Nanobody design against the ribonuclease VapC

The target is the bacterial ribonuclease VapC: MIVLDTNVVSEFMQPDPDGRVHAWLDELRTQEVWTAAPVVAELSLGIALLPVGAKRRLLTENFARVLDGFRERILPFATPDAIEYGRIVAGRRAAGRPISIGDAQIAAIAVRADAVIATRNVRDFEGTGARVVNPWLPEEER

The starting nanobody, numbered sequentially along its chain, was: QVQLQESGGGLVQPGGSLRLSCAASGTIQGVSRIGWYRQAPGKERELVASILLGFNTKYAESVEGRFTISRDNVKNTLYLQMNSLKPEDTAMYYCRDSLSDSWGQGTQVTVSS

Structure prediction before any mutation:
Amino acid sequence: MIVLDTNVVSEFMQPDPDGRVHAWLDELRTQEVWTAAPVVAELSLGIALLPVGAKRRLLTENFARVLDGFRERILPFATPDAIEYGRIVAGRRAAGRPISIGDAQIAAIAVRADAVIATRNVRDFEGTGARVVNPWLPEEER
Amino acid sequence: QVQLQESGGGLVQPGGSLRLSCAASGTIQGVSRIGWYRQAPGKERELVASILLGFNTKYAESVEGRFTISRDNVKNTLYLQMNSLKPEDTAMYYCRDSLSDSWGQGTQVTVSS
Repeated sequence: MIVLDTNVVSEFMQPDPDGRVHAWLDELRTQEVWTAAPVVAELSLGIALLPVGAKRRLLTENFARVLDGFRERILPFATPDAIEYGRIVAGRRAAGRPISIGDAQIAAIAVRADAVIATRNVRDFEGTGARVVNPWLPEEER
Repeated sequence: QVQLQESGGGLVQPGGSLRLSCAASGTIQGVSRIGWYRQAPGKERELVASILLGFNTKYAESVEGRFTISRDNVKNTLYLQMNSLKPEDTAMYYCRDSLSDSWGQGTQVTVSS
């Protein structure tokens, strides 16, 4: 199971996405590809903050297609994940490396699902217990 | 698990048009890139066109502006509209779903006068 972080999902919304992310996705075999509710929330907020105009309209349409593409493959942030979230945030604070609310929620979901997080920002998930891959790196460095 | 079946190939004269169809059985993940590949005799299989999420398209340079890929989610069918066909477009055309690594059996397109 793979859970896509916001920066990976946003590549699907771009008209001219980074070819490395798509090449990585094309190399996956027999994998279930998911995202999570906190990712959807972040993308929804990012679109809602855009000025009214063509860019906002395009991204709104593409966001709807992305959500339809995942269908039921959007992991919720439920009570068991919220308990794991507390442990993750406390651990990062004790290490002097605070984590954002959104990233901690994604990490909690992924740890509980025994999933790999696909993200550009591997360091954001260090010490969370989540397994992580960076689709932008060559296969040998991922 | 996913089975793909191509249709719509045939013999056509230069400048003509064809529409290929790829019917899928089973669930294709919406985040899977699905596309058309072709293989001419003595050549390697090459990407012709692909689509992701019904809107993110890629085309080979040799077909851009002449071919259009589309997907009908209701019919669970992928299409390739091929216009202004050239003899160089002669090949076996295959449909592929990336995440399942599933291929169809192919449909022959022959462009000849």

Nothing here was measured, and every structure and outcome is a computed prediction.

The first trial put serine in place of Arg33 in the binder's CDR1, and predicted affinity fell sharply. The arginine had hydrogen-bonded to the target's His22 and rested against its Asp26. With serine, which is short and uncharged, the nanobody could not be placed reliably. The starting design remained the baseline.

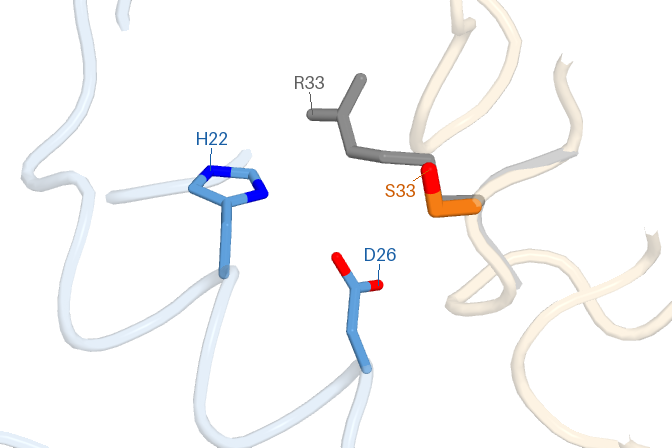
Serine (orange) in place of Arg33 (gray), overlaid on the earlier pose, with the target's His22 and Asp26 in blue. These views use one predicted model apiece and draw its polar contacts as dashes; only those that persist from model to model count as bonds in the text.

Tyrosine in place of Lys58, in CDR2, came out behind in the prediction and was dropped. Neither side chain made consistent contact with the target, so the contacts do not explain the loss.

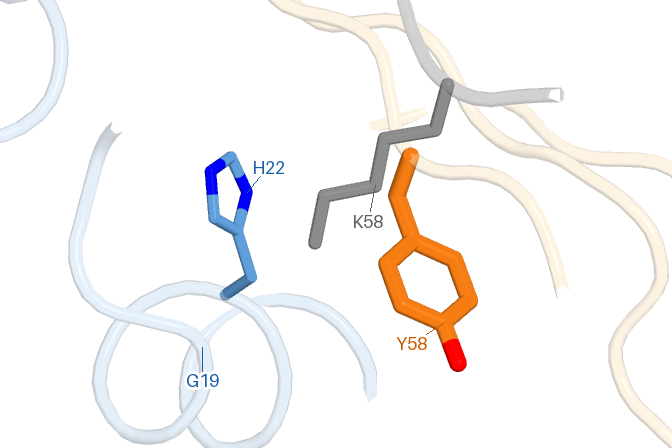
Tyrosine in place of Lys58, with the target's Gly19 and His22.

Phenylalanine in place of Leu99, in CDR3, was predicted to diminish binding greatly and was discarded. The leucine had nestled against the target's Leu28 and Val33 while forming a backbone hydrogen bond with its Thr30. The variant's binding mode was uncertain, perhaps because a rigid ring could not fit without disturbing that bond.

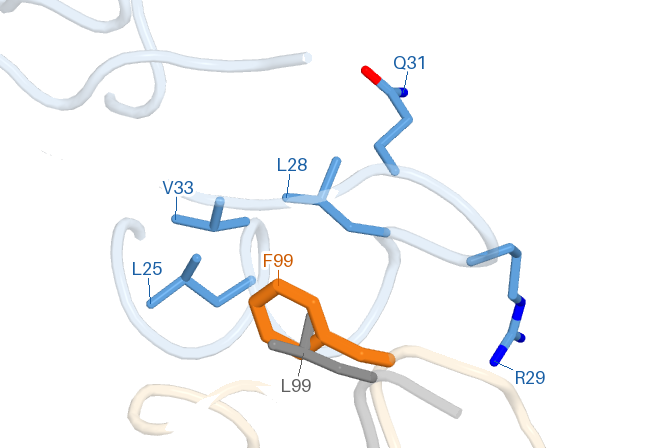
Phenylalanine in place of Leu99, with the target's Leu25, Leu28, Arg29, Gln31 and Val33.

With leucine in place of Gly30, in CDR1, predicted binding was weaker, and the baseline stood. The glycine's backbone had hydrogen-bonded to that of the target's Gly69, whereas the variant found no dependable pose. Such a close approach between main chains may leave little room for a bulky side chain.

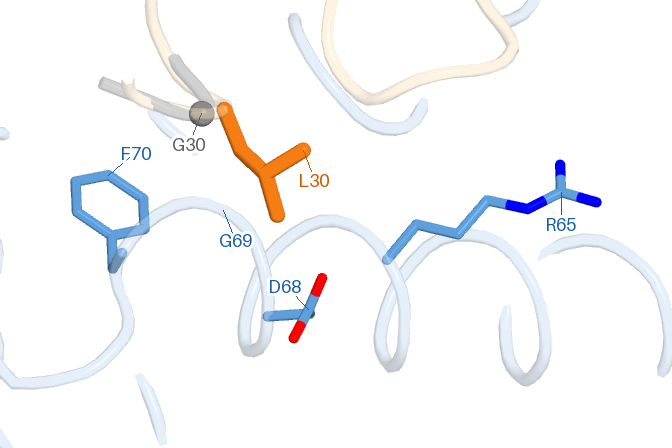
Leucine in place of Gly30, overlaid on the earlier pose, with the target's Arg65, Asp68, Gly69 and Phe70.

Glutamate in place of Arg33 came out far behind in the prediction, so arginine stayed. The complex could no longer be modelled with confidence. Besides removing the arginine that bonded to the target's His22, the change probably set a repelling negative charge beside its Asp26.

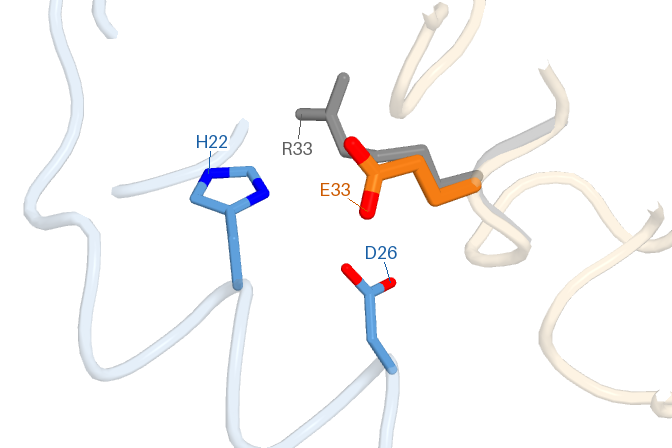
Glutamate in place of Arg33, overlaid on the earlier pose, with the target's His22 and Asp26.

Tyrosine in place of Asn56, in CDR2, was predicted to boost binding and became part of the baseline. The asparagine had only grazed the target's Gln14, Pro17 and His22. Tyrosine lay against those residues and Phe12, and hydrogen-bonded to the target's backbone at Phe12, Met13 and Gln14. A ring tipped with a hydroxyl seemed well suited to a site offering both a packing surface and exposed main chain.

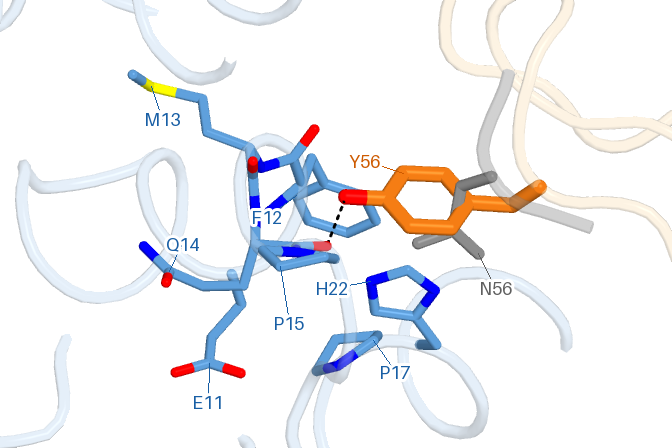
Tyrosine in place of Asn56, with the target's Glu11 through Pro15, Pro17 and His22.

Phenylalanine in place of Leu53, also in CDR2, left predicted affinity about level, and leucine was retained. Both sat against the target's Phe12 and Val66, and the ring also reached its Gly69. The binder's Leu52 gained contact with the target's Leu25, but the binder's Val31 lost contact with Gly69, so gains and losses may have cancelled.

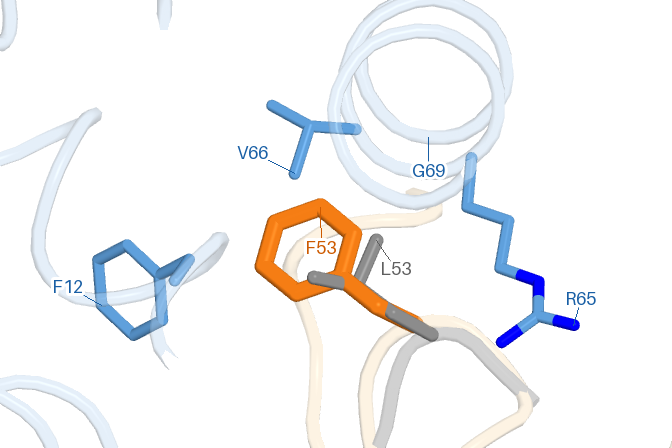
Phenylalanine in place of Leu53, with the target's Phe12, Arg65, Val66 and Gly69.

For isoleucine in place of Phe55, in the same loop, predicted affinity rose, and the change was carried forward. In the baseline, the phenylalanine had leaned only on the target's Arg65. Isoleucine touched Asn62 as well, and the backbone of the binder's Gly54 gained a hydrogen bond to Arg65. The smaller side chain may have let the loop settle closer, outweighing the loss of a salt bridge that the binder's Lys58 had by then formed with the target's Asp26.

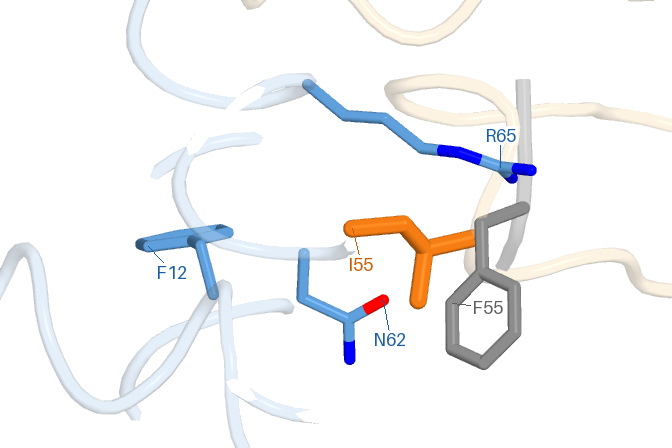
Isoleucine in place of Phe55, with the target's Phe12, Asn62 and Arg65.

Isoleucine in place of Arg33 made predicted binding much weaker and was rejected. Arginine now formed a salt bridge with the target's Asp26, which isoleucine traded for packing against His22, Leu25 and Asp26. The binder's Arg96 took up a bridge to Asp26, and its Leu52 and Lys58 gained contacts, while its Tyr56 lost touch with the target's His22. Together with the serine and glutamate results, this suggested that position 33 itself needed a long, positively charged side chain.

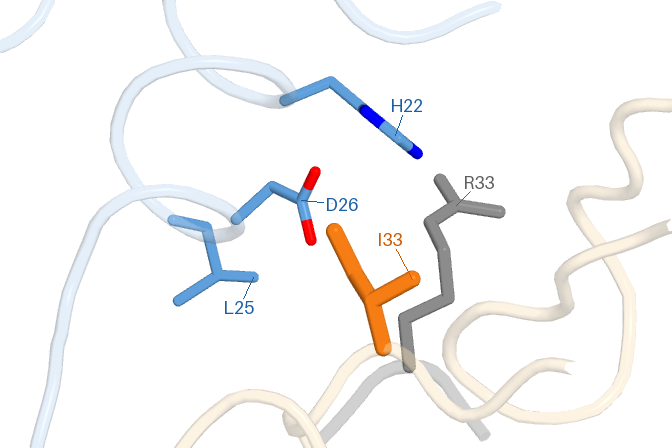
Isoleucine in place of Arg33, with the target's His22, Leu25 and Asp26.

With phenylalanine in place of Tyr56, predicted affinity dropped steeply, and the baseline was unchanged. The variant had no well-defined position on the target. Since it lacked only the hydroxyl, tyrosine's hydrogen bonds to the target's backbone from Phe12 to Gln14 were probably central to its value.

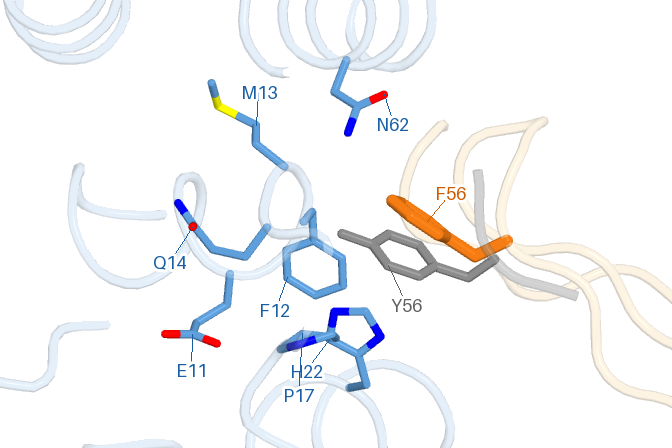
Phenylalanine in place of Tyr56, overlaid on the earlier pose, with the target's Glu11 through Gln14, Pro17, His22 and Asn62.

Glutamine in place of Ser98, in CDR3, made little difference to predicted binding and was not adopted. Serine had merely brushed the target's Asp26, Leu28 and Arg29. Glutamine lay against Asp26 and hydrogen-bonded to the backbone of Leu25, Asp26 and Leu28, but these bonds may only have replaced ones otherwise made with water.

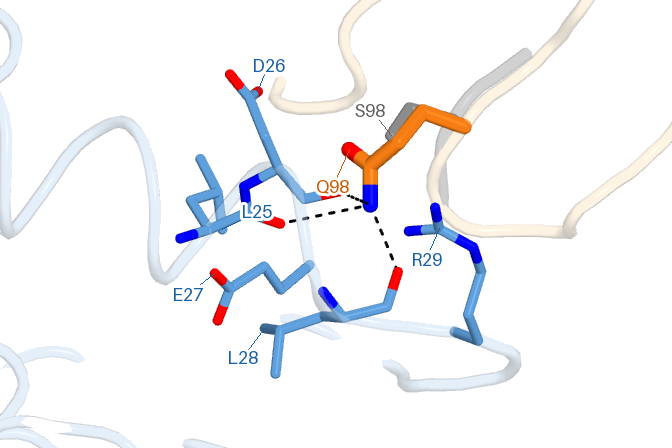
Glutamine in place of Ser98, with the target's Leu25 through Arg29.

Glutamate in place of Ser98 was predicted to diminish binding severely, so serine remained. Serine's light contacts gave way to an unresolved binding mode. Because the similarly sized glutamine had been tolerated, negative charge near the target's Asp26 was the likely cause.

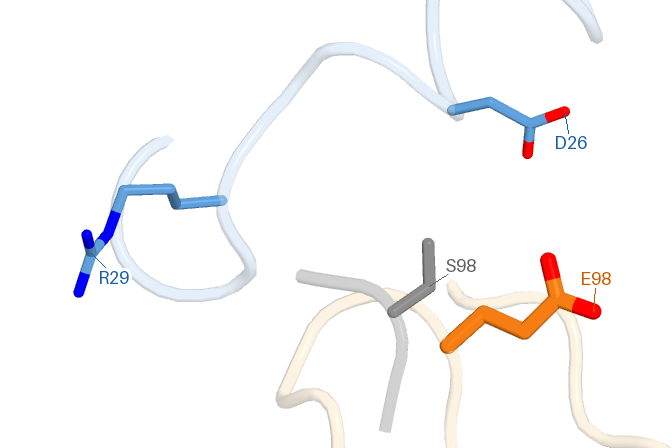
Glutamate in place of Ser98, with the target's Asp26 and Arg29.

Leucine in place of Tyr56 came out far behind the baseline in the prediction and was set aside. No trustworthy pose emerged. Leucine could offer a nonpolar surface to the target's Phe12 and Pro17, but its side chain had no way to replace tyrosine's hydrogen bonds.

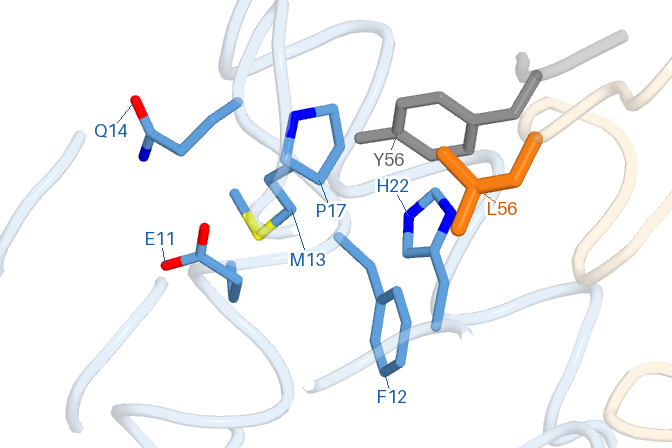
Leucine in place of Tyr56, with the target's Glu11 through Gln14, Pro17 and His22.

Isoleucine in place of Tyr56 also lowered predicted affinity by a wide margin and was dropped. Again the nanobody's placement was uncertain. Branching nearer the backbone apparently did nothing to make up for the missing ring and hydroxyl.

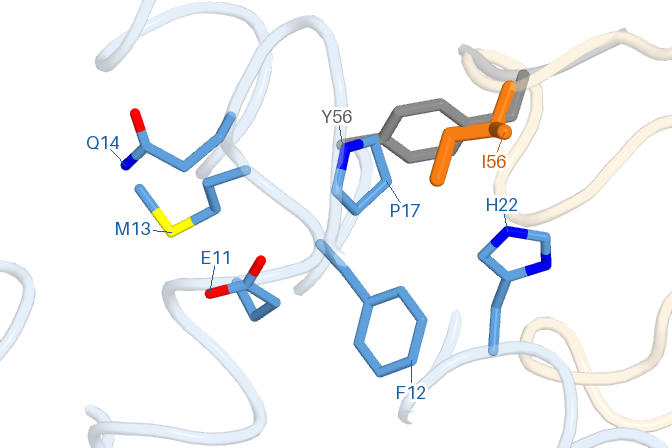
Isoleucine in place of Tyr56, with the target's Glu11 through Gln14, Pro17 and His22.

With glycine in place of Tyr56, predicted binding was far weaker, and tyrosine was kept. The position no longer held on to the target. Although the binder's Leu52 gained contact with the target's His22, its Val31, Gly54 and Leu99 lost their interactions with the target's Gly69, Arg65 and Val33, respectively. Losses across all three loops suggested that the tyrosine steadied the whole interface.

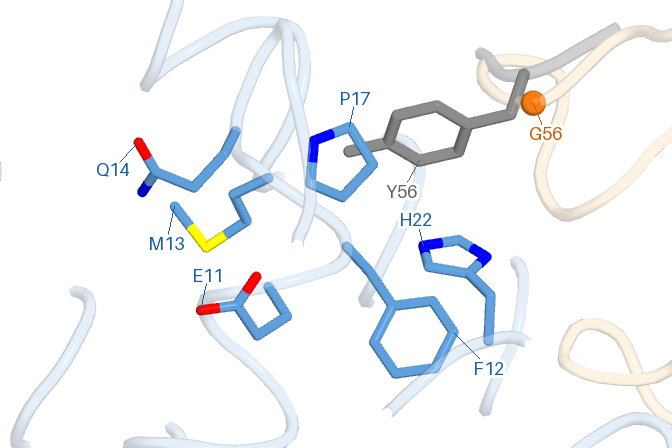
Glycine in place of Tyr56, with the target's Glu11 through Gln14, Pro17 and His22.

Asparagine in place of Asp101, in CDR3, came out roughly even in the prediction, leaving the baseline as it was. Aspartate had packed against the target's Arg29 and formed a salt bridge with it, while asparagine hardly reached it. That bridge seemed to contribute little, as is common for charge pairs exposed to water.

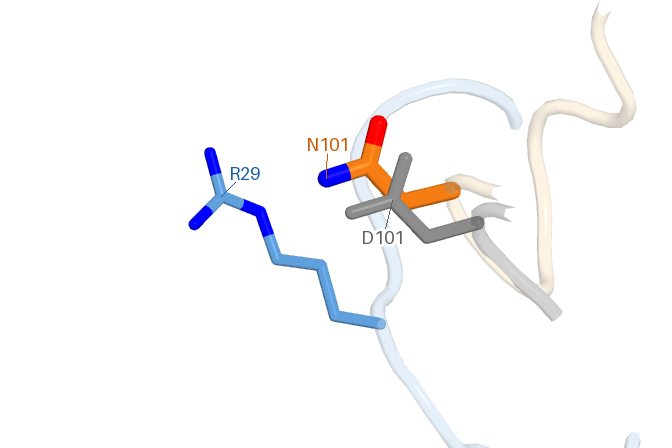
Asparagine in place of Asp101, with the target's Arg29.

Tryptophan in place of Ser98 strengthened predicted binding and joined the baseline. Where serine had skimmed the surface, tryptophan rested on the target's Asp26. The binder's Val31 also gained a backbone hydrogen bond with the target's Gly69, and its Tyr56 gained one to the backbone of the target's Glu11. Glutamine had reached Asp26 without benefit, so the gain may have come from the broad, uncharged ring seating the nanobody better overall.

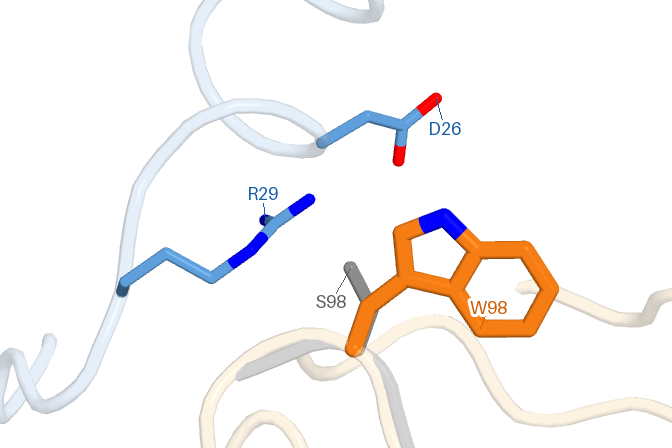
Tryptophan in place of Ser98, with the target's Asp26 and Arg29.

The best design combined tyrosine in place of Asn56, isoleucine in place of Phe55 and tryptophan in place of Ser98. It came out far ahead of the start in the prediction, with a confidently modelled interface.

Its sequence was: QVQLQESGGGLVQPGGSLRLSCAASGTIQGVSRIGWYRQAPGKERELVASILLGIYTKYAESVEGRFTISRDNVKNTLYLQMNSLKPEDTAMYYCRDWLSDSWGQGTQVTVSS

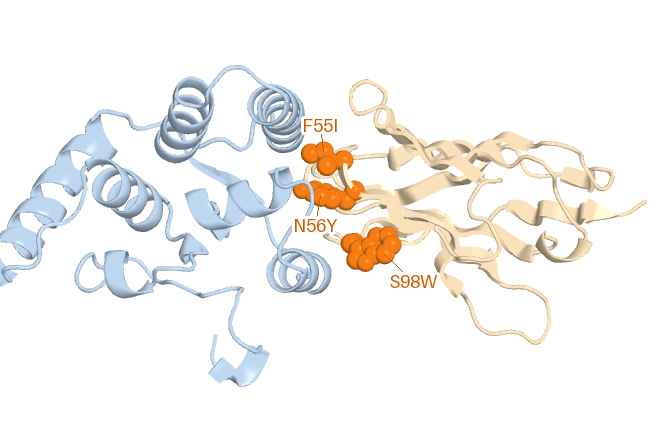
The final complex, with the target in pale blue, the binder in pale orange and the side chains that differ from the start as orange spheres.

The predictions favor a binder anchored by tyrosine at position 56, bonding to the target's backbone from Glu11 to Gln14, and by arginine at 33, pairing with the target's Asp26. They prefer leucine at 99 against the target's Leu28 and Val33, glycine at 30 beside its Gly69, isoleucine at 55 against its Asn62 and Arg65, and tryptophan at 98 over its Asp26. Position 53 accepted either hydrophobic residue tried, and the charge at 101 appeared dispensable. The binder's Gln29, Val31, Leu52, Gly54 and framework Asn73 also made contacts but were never varied. The predictions argue against acidic side chains at 33 or 98, extra bulk at 30 or 99, tyrosine at 58, and giving up either the positive charge at 33 or the hydroxyl-bearing ring at 56.